Reading the interface of a minibinder, mutation by mutation

The target is an ImmA/IrrE family metallo-endopeptidase from Nocardioides, or possibly one domain of it: MEINPWRRLRELAHVTLLWHDGGSMGHTSHRFQAISLRRGMTWAERRCTVQHELLHLERGWQPLGLRAKDEELVRRETSRLMLPSIETVGEAIAWSHSIEEAADELGVDVYVLRKRLRHLHPAERHYLSRRLTDD

The starting design is a minibinder of 77 residues: MEELDPSYRSIWKQAMVFSIIEFPKYPPKIKRLFRLSENEYLLYVRVYNKETGEYSDYEVYVRKKDHDLHLLRRNKL

Computed backbone of the complex, before any changes:
């Protein structure tokens, strides 16, 4: 199964794509139905950021007191959507020399890969542990 | 006390995944890895706090059981 956040973004005719310099990697404006991406990101970083901002649009506006919790939920879900198969993750880690190299192979930024690894189901954790021992 | 360089790929990758789980706030980096016994290891882990620009160093003792690493003790240096 393959996720394509760029195709999804293009299918949302009402959503405006903007670009900005410096600061955060991405922003979502619920009022204006817009996503803004930071210039100068890698291909993998942009694709993960688009998915992240699309999830914010999907979840809707959040009150100030809930925004930190919402950000955590969106980060977790982004990592699962971008990396649905623990088998694919395990192969990339097994063949790579660093976490950065594994992230590049997987087509994601390194923070997304780390987030995926922090939130493994017990069966996924067990699979990954055995895969890395067998390497 | 035998220091294991990164050519010991399996244990280094297991340690890397373990450290990511154990240090959730800022990304860890394993600086050194030692084998203490048949199934016990010492990780020297550095964590960079990008908000302060400061490094924090840890000694992390782990036991390998059932293909997985389990925390025995963690000491901040």
């Amino acid at each position: 199964m393959e996720i394509n956040p760029w195709r999804r973004l293009r299918e949302l005719a009402h959503v405006t794509l903007l670009w900005h310099d410096g600061g955060s990697m991405g922003h979502t404006s619920h009022r204006f139905q817009a996503i803004s991406l930071r210039r100068g990101m890698t291909w993998a970083e942009r694709r993960c950021t688009v998915q992240h901002e699309l999830l914010h649009l999907e979840r809707g506006w959040q009150p100030l007191g809930l925004r930190a919790k919402d950000e955590e939920l969106v980060r977790r879900e982004t990592s699962r959507l971008m990396l649905p198969s623990i088998e694919t993750v395990g192969e990339a880690i097994a063949w790579s020399h660093s976490i950065e190299e594994a992230a590049d192979e997987l087509g994601v930024d390194v923070y997304v890969l780390r987030k995926r690894l922090r939130h493994l189901h017990p069966a996924e954790r067990h699979y990954l542990s055995r895969r890395l021992t067998d390497d | 006390m035998e220091e294991l360089d990164p050519s010991y790929r399996s244990i280094w990758k297991q340690a890397m995944v373990f450290s990511i789980i154990e240090f959730p706030k800022y990304p860890p980096k394993i600086k050194r890895l030692f084998r203490l016994s048949e199934n016990e290891y010492l990780l020297y882990v550095r964590v960079y706090n990008k908000e302060t620009g400061e490094y924090s160093d840890y000694e992390v003792y782990v036991r390998k059981k059932d293909h997985d690493l389990h925390l025995l003790r963690r000491n901040k240096l």

The site is mostly helical. It includes the target's hydrophobic Ile93, Ile99, Leu117 and Leu132, its positively charged Arg114, Arg118 and Arg125, and its polar Ser129 and Thr133. The binder meets it with its first helix and nearby loops and strands. Every structure and outcome here is computed, with no binding experiment behind it. Each trial is compared with the baseline, the best design so far, beginning with the starting design.

In the binder's first helix, Lys13 hydrogen-bonds to the backbone of target Ile93, Ala94 and Ser96 and packs against Ile93, Ala94 and Leu132. Its neighbor Gln14 hydrogen-bonds to target Thr133. Does K13M+Q14E damage binding? It does; predicted binding suffers, and the variant has no reliable placement on the target. Methionine cannot replace lysine's hydrogen bonds, which may matter, but either mutation could be responsible.

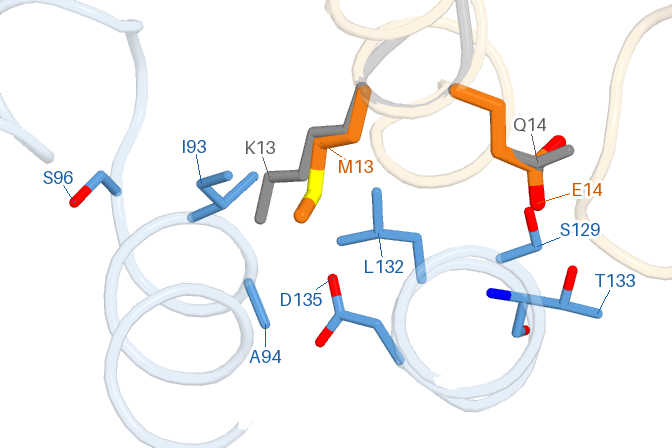
K13M+Q14E laid onto the earlier design's pose near target Ile93, Ala94, Ser96, Leu132 and Thr133, with old side chains gray, new ones orange and target residues blue. The close-ups each come from a single predicted structure, whose polar contacts are dashed; the text counts only contacts that most of the models share.

The binder's Lys50, in a loop, has no steady target contact. Its Asp68, on the fourth strand, forms a salt bridge with target Arg125 and a hydrogen bond with Ser129. Does K50E+D68E bind more tightly than the baseline? Yes, it is predicted to, and it becomes the baseline. Glu50 only grazes target Tyr111, and Glu68 only grazes Arg125, His126 and Ser129, so contacts hardly explain the gain. Added negative charge may suit this arginine-rich site, though neither mutation can be credited alone.

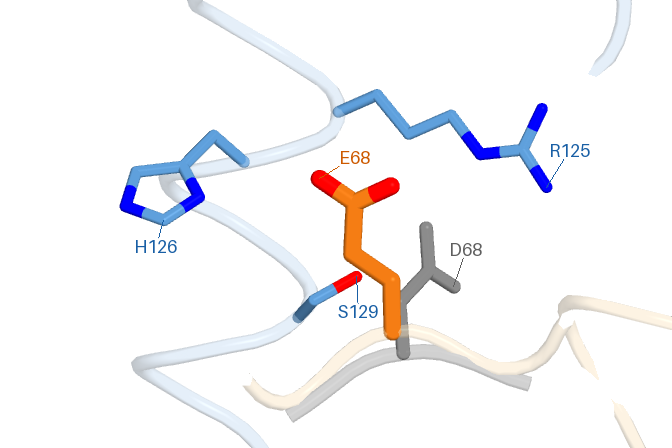
D68E beside target Arg125, His126 and Ser129.

The binder's loop residue Asp66 holds no steady contact, while Glu68 brushes target Arg125, His126 and Ser129. True or false: does D66S+E68K strengthen binding? False; predicted binding gets weaker, with no trustworthy pose. The pair removes two negative charges and adds a positive one near Arg125, so repulsion is a plausible cause.

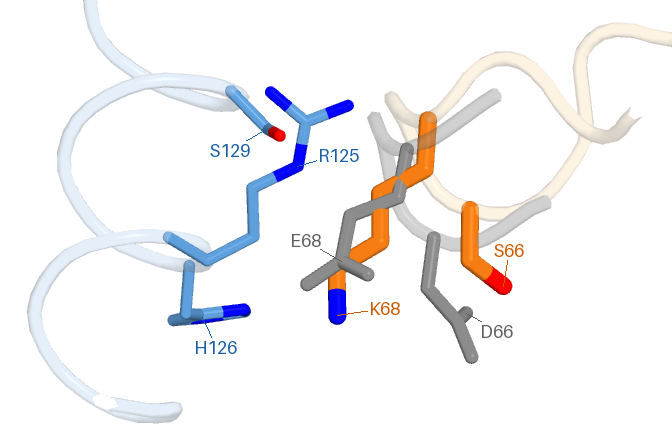
D66S+E68K with target Arg125, His126 and Ser129.

Ile20, in the binder's first helix, packs against target Ile99, Arg114 and Leu117. What is the net effect of I20E? A predicted loss, and the binder's position becomes uncertain. Although an arginine is nearby, glutamate probably pays too much to bury its charge against Ile99 and Leu117.

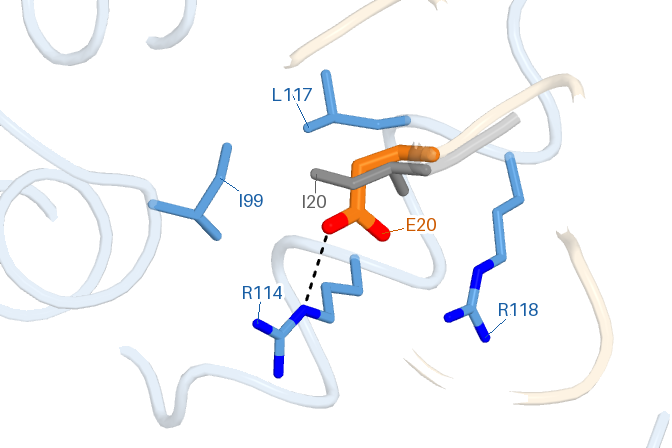
I20E among target Ile99, Arg114, Leu117 and Arg118.

Earlier in that helix, the binder's Arg9 hydrogen-bonds to the backbone of target Ala94. Does R9Q harm binding? It doesn't; predicted binding is about the same, and the baseline stays. Gln9 keeps no steady contact, but binder Ser10 now packs against target Thr133, and binder Lys64 hydrogen-bonds to it. The arginine's bond seems dispensable, or these additions make up for it.

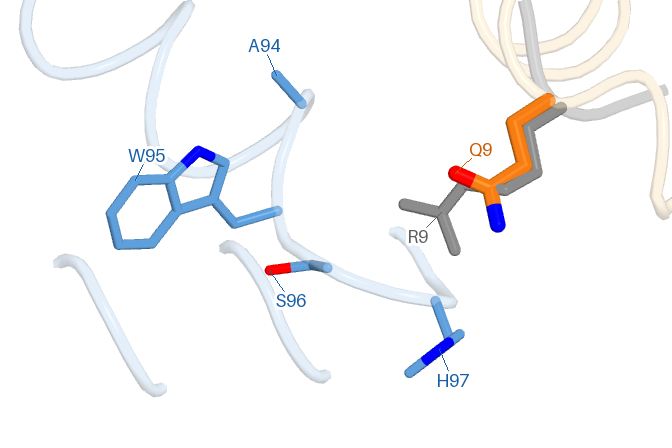
R9Q near target Ala94, Trp95, Ser96 and His97.

Next door, the binder's Ser10 hydrogen-bonds to the backbone of target Leu132. Does S10K bind more tightly than the baseline? No, it is predicted to bind far less tightly, and no dependable pose emerges. A short hydroxyl side chain can bond to backbone at close range, where a long lysine probably fits poorly.

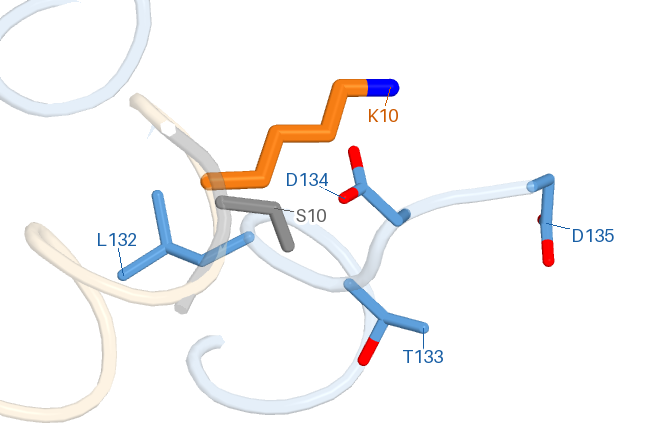
S10K beside target Leu132, Thr133, Asp134 and Asp135.

Pro27, on the binder's first strand, packs against target Arg114. True or false: does P27A strengthen binding? True; predicted binding improves greatly, and this is the new baseline. Ala27 scarcely reaches Arg114, but the backbones of binder Ile20, Phe23 and Tyr26 gain hydrogen bonds to target Arg118. Removing proline's rigid ring may let the preceding loop settle around that arginine.

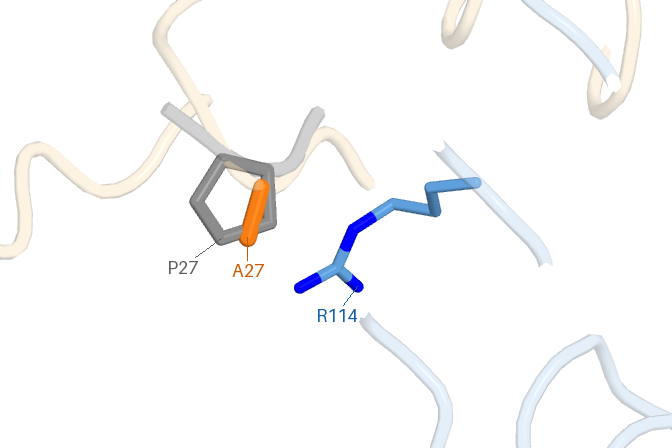
P27A next to target Arg114.

Binder Ser10 bonds to the backbone of target Leu132, and Phe23, in the loop after the helix, bonds through its own backbone to target Arg118. What is the net effect of S10Q+F23N? A large predicted loss. Gln10 bonds instead to the backbone of target Thr133 and packs against Thr133 and Asp135, while Asn23 keeps the Arg118 bond. Binder Val17 and Ile21 also gain packing against target Leu128 and Arg125, respectively. Losing serine's close fit or phenylalanine's ring could outweigh these additions; the trial cannot say which.

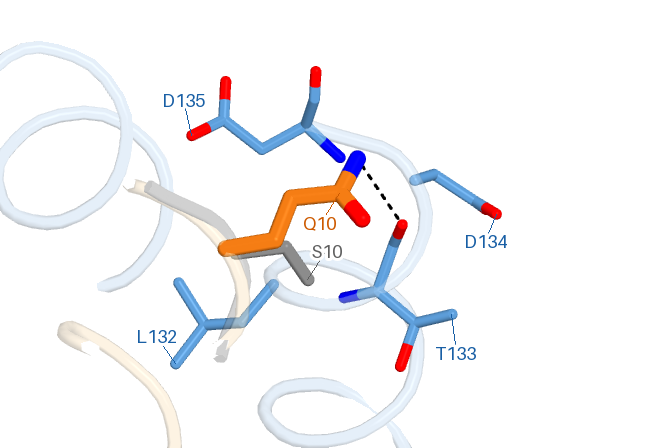
S10Q with target Leu132, Thr133, Asp134 and Asp135.

In the same binder loop, Pro24 makes a backbone hydrogen bond to target Arg118. Does P24Q damage binding? It doesn't; predicted binding is stable, and the baseline is unchanged. Gln24 packs against Arg118 in place of that bond, and binder Lys13 loses its bond to the backbone of target Ile93. Proline itself is apparently not required here.

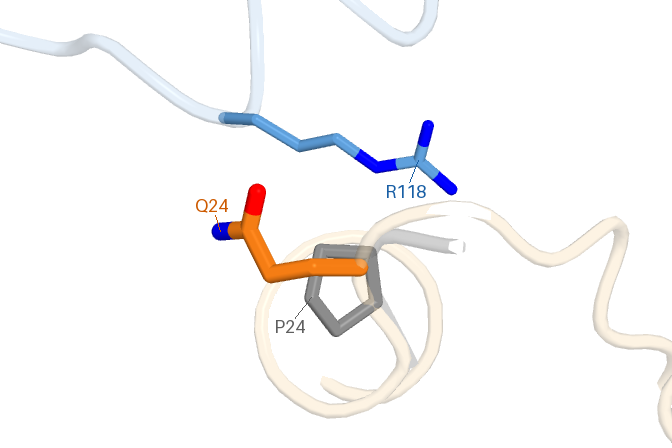
P24Q beside target Arg118.

Binder Lys13 still bonds to the backbone of target Ile93, Ala94 and Ser96 and packs against Leu132. Does K13Y bind more tightly than the baseline? No, far less tightly in the prediction, which finds no convincing pose. Lysine offers a slender stalk for packing and a tip that donates several hydrogen bonds, a combination tyrosine probably cannot imitate.

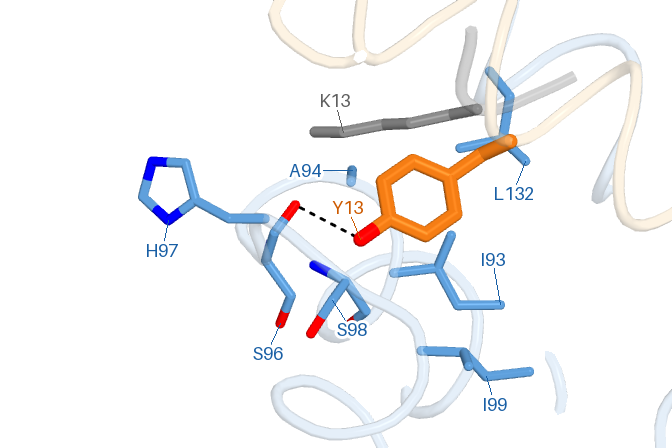
K13Y near target Ile93, Ala94, Ser96, Ile99 and Leu132.

Take binder Lys13 again, with its bonds to target backbone, together with Ala27, which lightly touches target Arg114. True or false: does K13V+A27E strengthen binding? False; predicted binding gets much weaker. Val13 packs against target Ile93 and Leu132 but makes no hydrogen bonds, and binder Gln14 loses its bond to target Thr133. Glu27 gains packing and a salt bridge with Arg114, and binder Met16 meets target Ser98. Given K13Y, losing the lysine is the likelier cause, though Glu27 is untested alone.

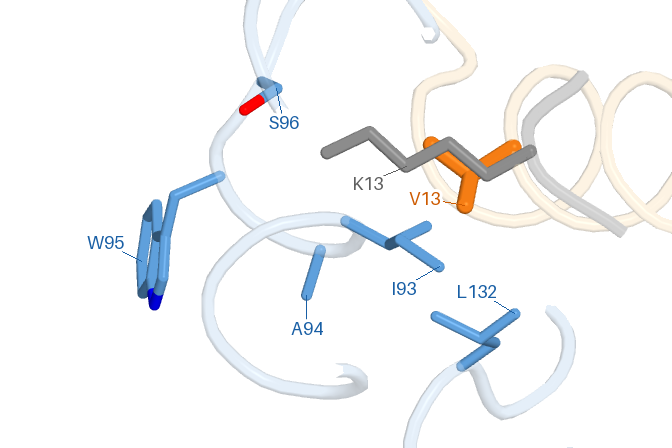
K13V with target Ile93, Ala94, Trp95, Ser96 and Leu132.

Return to binder Pro24 and its backbone bond to target Arg118. What is the net effect of P24F? A large predicted loss. Phe24 keeps the bond and packs against Arg118, but neighboring Phe23 loses its own bond to that arginine. Since glutamine is tolerated, the trouble may be the bulky ring disturbing the loop.

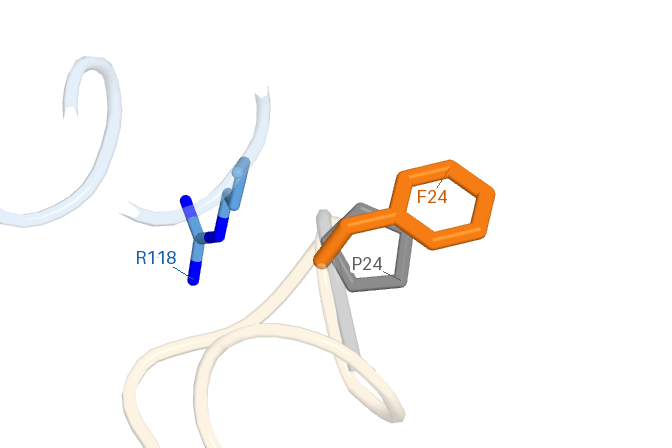
P24F beside target Arg118.

Val17, in the binder's first helix, makes only glancing contact with target Ile93, Leu128 and Leu132. Does V17T hurt binding? It does; predicted binding suffers badly, and the pose becomes unreliable. Threonine is nearly valine's shape, so the likely problem is a hydroxyl among hydrophobic neighbors. Even a light contact can be particular about chemistry.

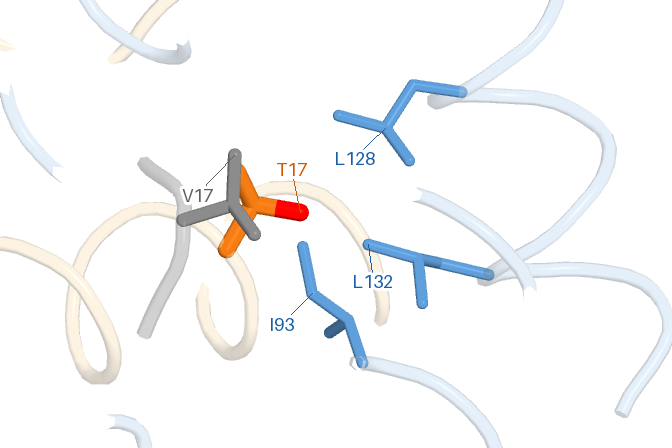
V17T among target Ile93, Leu128 and Leu132.

The binder's loop residue His67 packs against target Ser129, Arg130 and Thr133. Does H67Y bind more tightly than the baseline? Yes, it is predicted to, and it takes over as the baseline. Tyr67 covers the same residues. Elsewhere, binder Lys13 gains a salt bridge with target Asp135, Lys64 a hydrogen bond with target Thr133, and Glu68 one with target His126. The larger ring may seat this loop better against the target's helix.

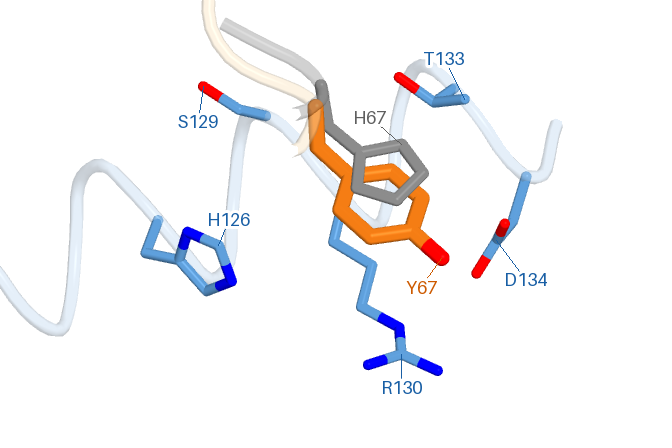
H67Y with target His126, Ser129, Arg130, Thr133 and Asp134.

Binder Tyr67 rests on target Ser129, Arg130 and Thr133, and Glu68 now has a salt bridge with target Arg125 as well as its His126 bond. True or false: does Y67H+E68D strengthen binding? False; predicted binding gets weaker. His67 keeps the packing, and Asp68 keeps the salt bridge but rests on Ser129 instead of bonding to His126. Binder Lys64 lets go of Thr133. Undoing H67Y could explain the loss, so the cost of the shorter acid is unclear.

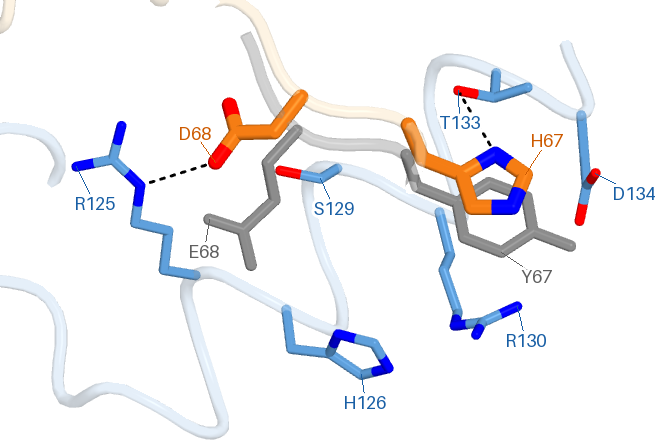
Y67H+E68D near target Arg125, His126, Ser129, Arg130 and Thr133.

Binder Ser10 now hydrogen-bonds to the backbones of both target Leu132 and Thr133. What is the net effect of S10F? A predicted loss. Phe10 packs against Leu132, Thr133 and Asp134 without those bonds. Binder Lys13 loses its salt bridge with target Asp135, and Lys64 its bond to Thr133. As with lysine and glutamine, a larger side chain seems a poor substitute for serine's close fit.

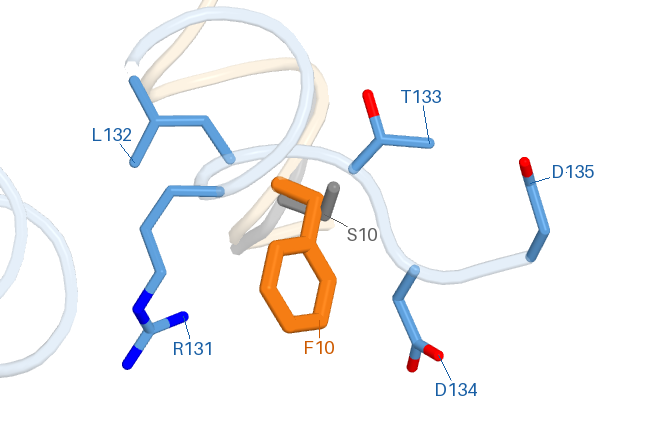
S10F beside target Arg131, Leu132, Thr133, Asp134 and Asp135.

Binder Glu68 pairs with target Arg125 and hydrogen-bonds to His126. Does E68A damage binding? It does; predicted binding suffers. Ala68 merely brushes target Ser129, and binder Lys64 again loses its bond to Thr133. This single mutation suggests that the acid contributes, through its own bonds and perhaps by steadying nearby ones.

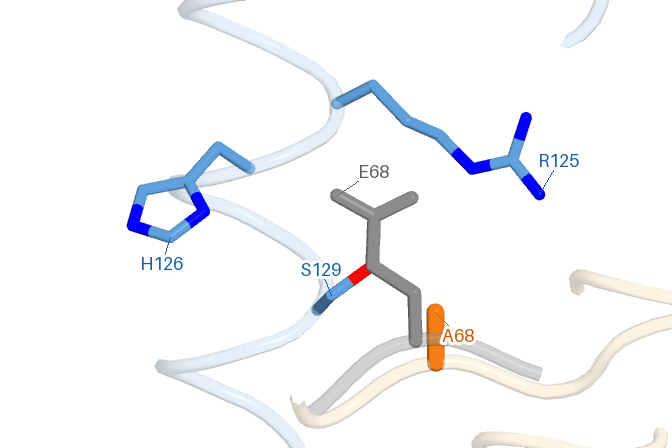
E68A with target Arg125, His126 and Ser129.

The binder's Glu50 now packs against and hydrogen-bonds to target Tyr111, and forms a salt bridge with Arg114. Does E50W bind more tightly than the baseline? No, less tightly, according to the prediction. Trp50 finds no steady contact, and binder Val17 loses its packing against target Ile93. This spot appears to reward charge pairing more than a large aromatic surface.

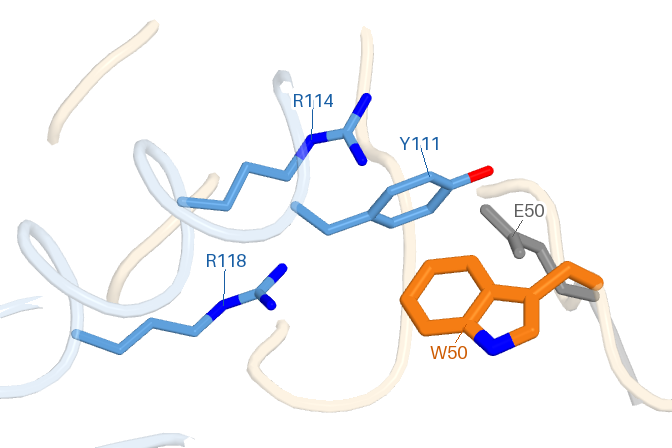
E50W near target Tyr111, Arg114 and Arg118.

The best design overall carries P27A+K50E+H67Y+D68E. It is predicted to bind far better than the starting design, with a confidently modelled interface: MEELDPSYRSIWKQAMVFSIIEFPKYAPKIKRLFRLSENEYLLYVRVYNEETGEYSDYEVYVRKKDYELHLLRRNKL

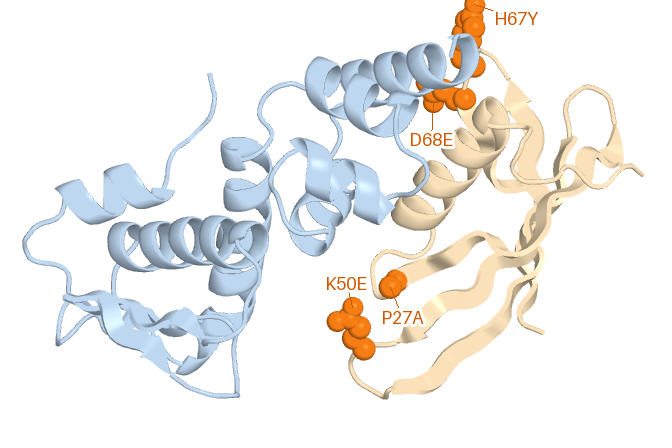
The whole final complex, with the target pale blue, the binder pale orange and the side chains that differ from the start as orange spheres.

What does this target want from a binder? Along the binder's first helix, the predictions favor a small hydrogen-bonding serine at position 10 and a lysine at 13, both reaching target backbone. They favor hydrophobic side chains at 17 and 20, facing target Ile93, Ile99 and Leu117, while position 9 is more forgiving. The following loop does best offering its backbone to target Arg118, with alanine preferred to proline at 27.

Elsewhere on the binder, the predictions favor glutamate at 50 for target Tyr111 and Arg114, tyrosine at 67 against target Ser129, Arg130 and Thr133, and an acid at 68 for target Arg125, with glutamate also reaching His126. They disfavor larger side chains at 10, replacing the lysine at 13, polarity or charge at 17 and 20, a bulky ring at 24, and giving up the acids at 50 and 68.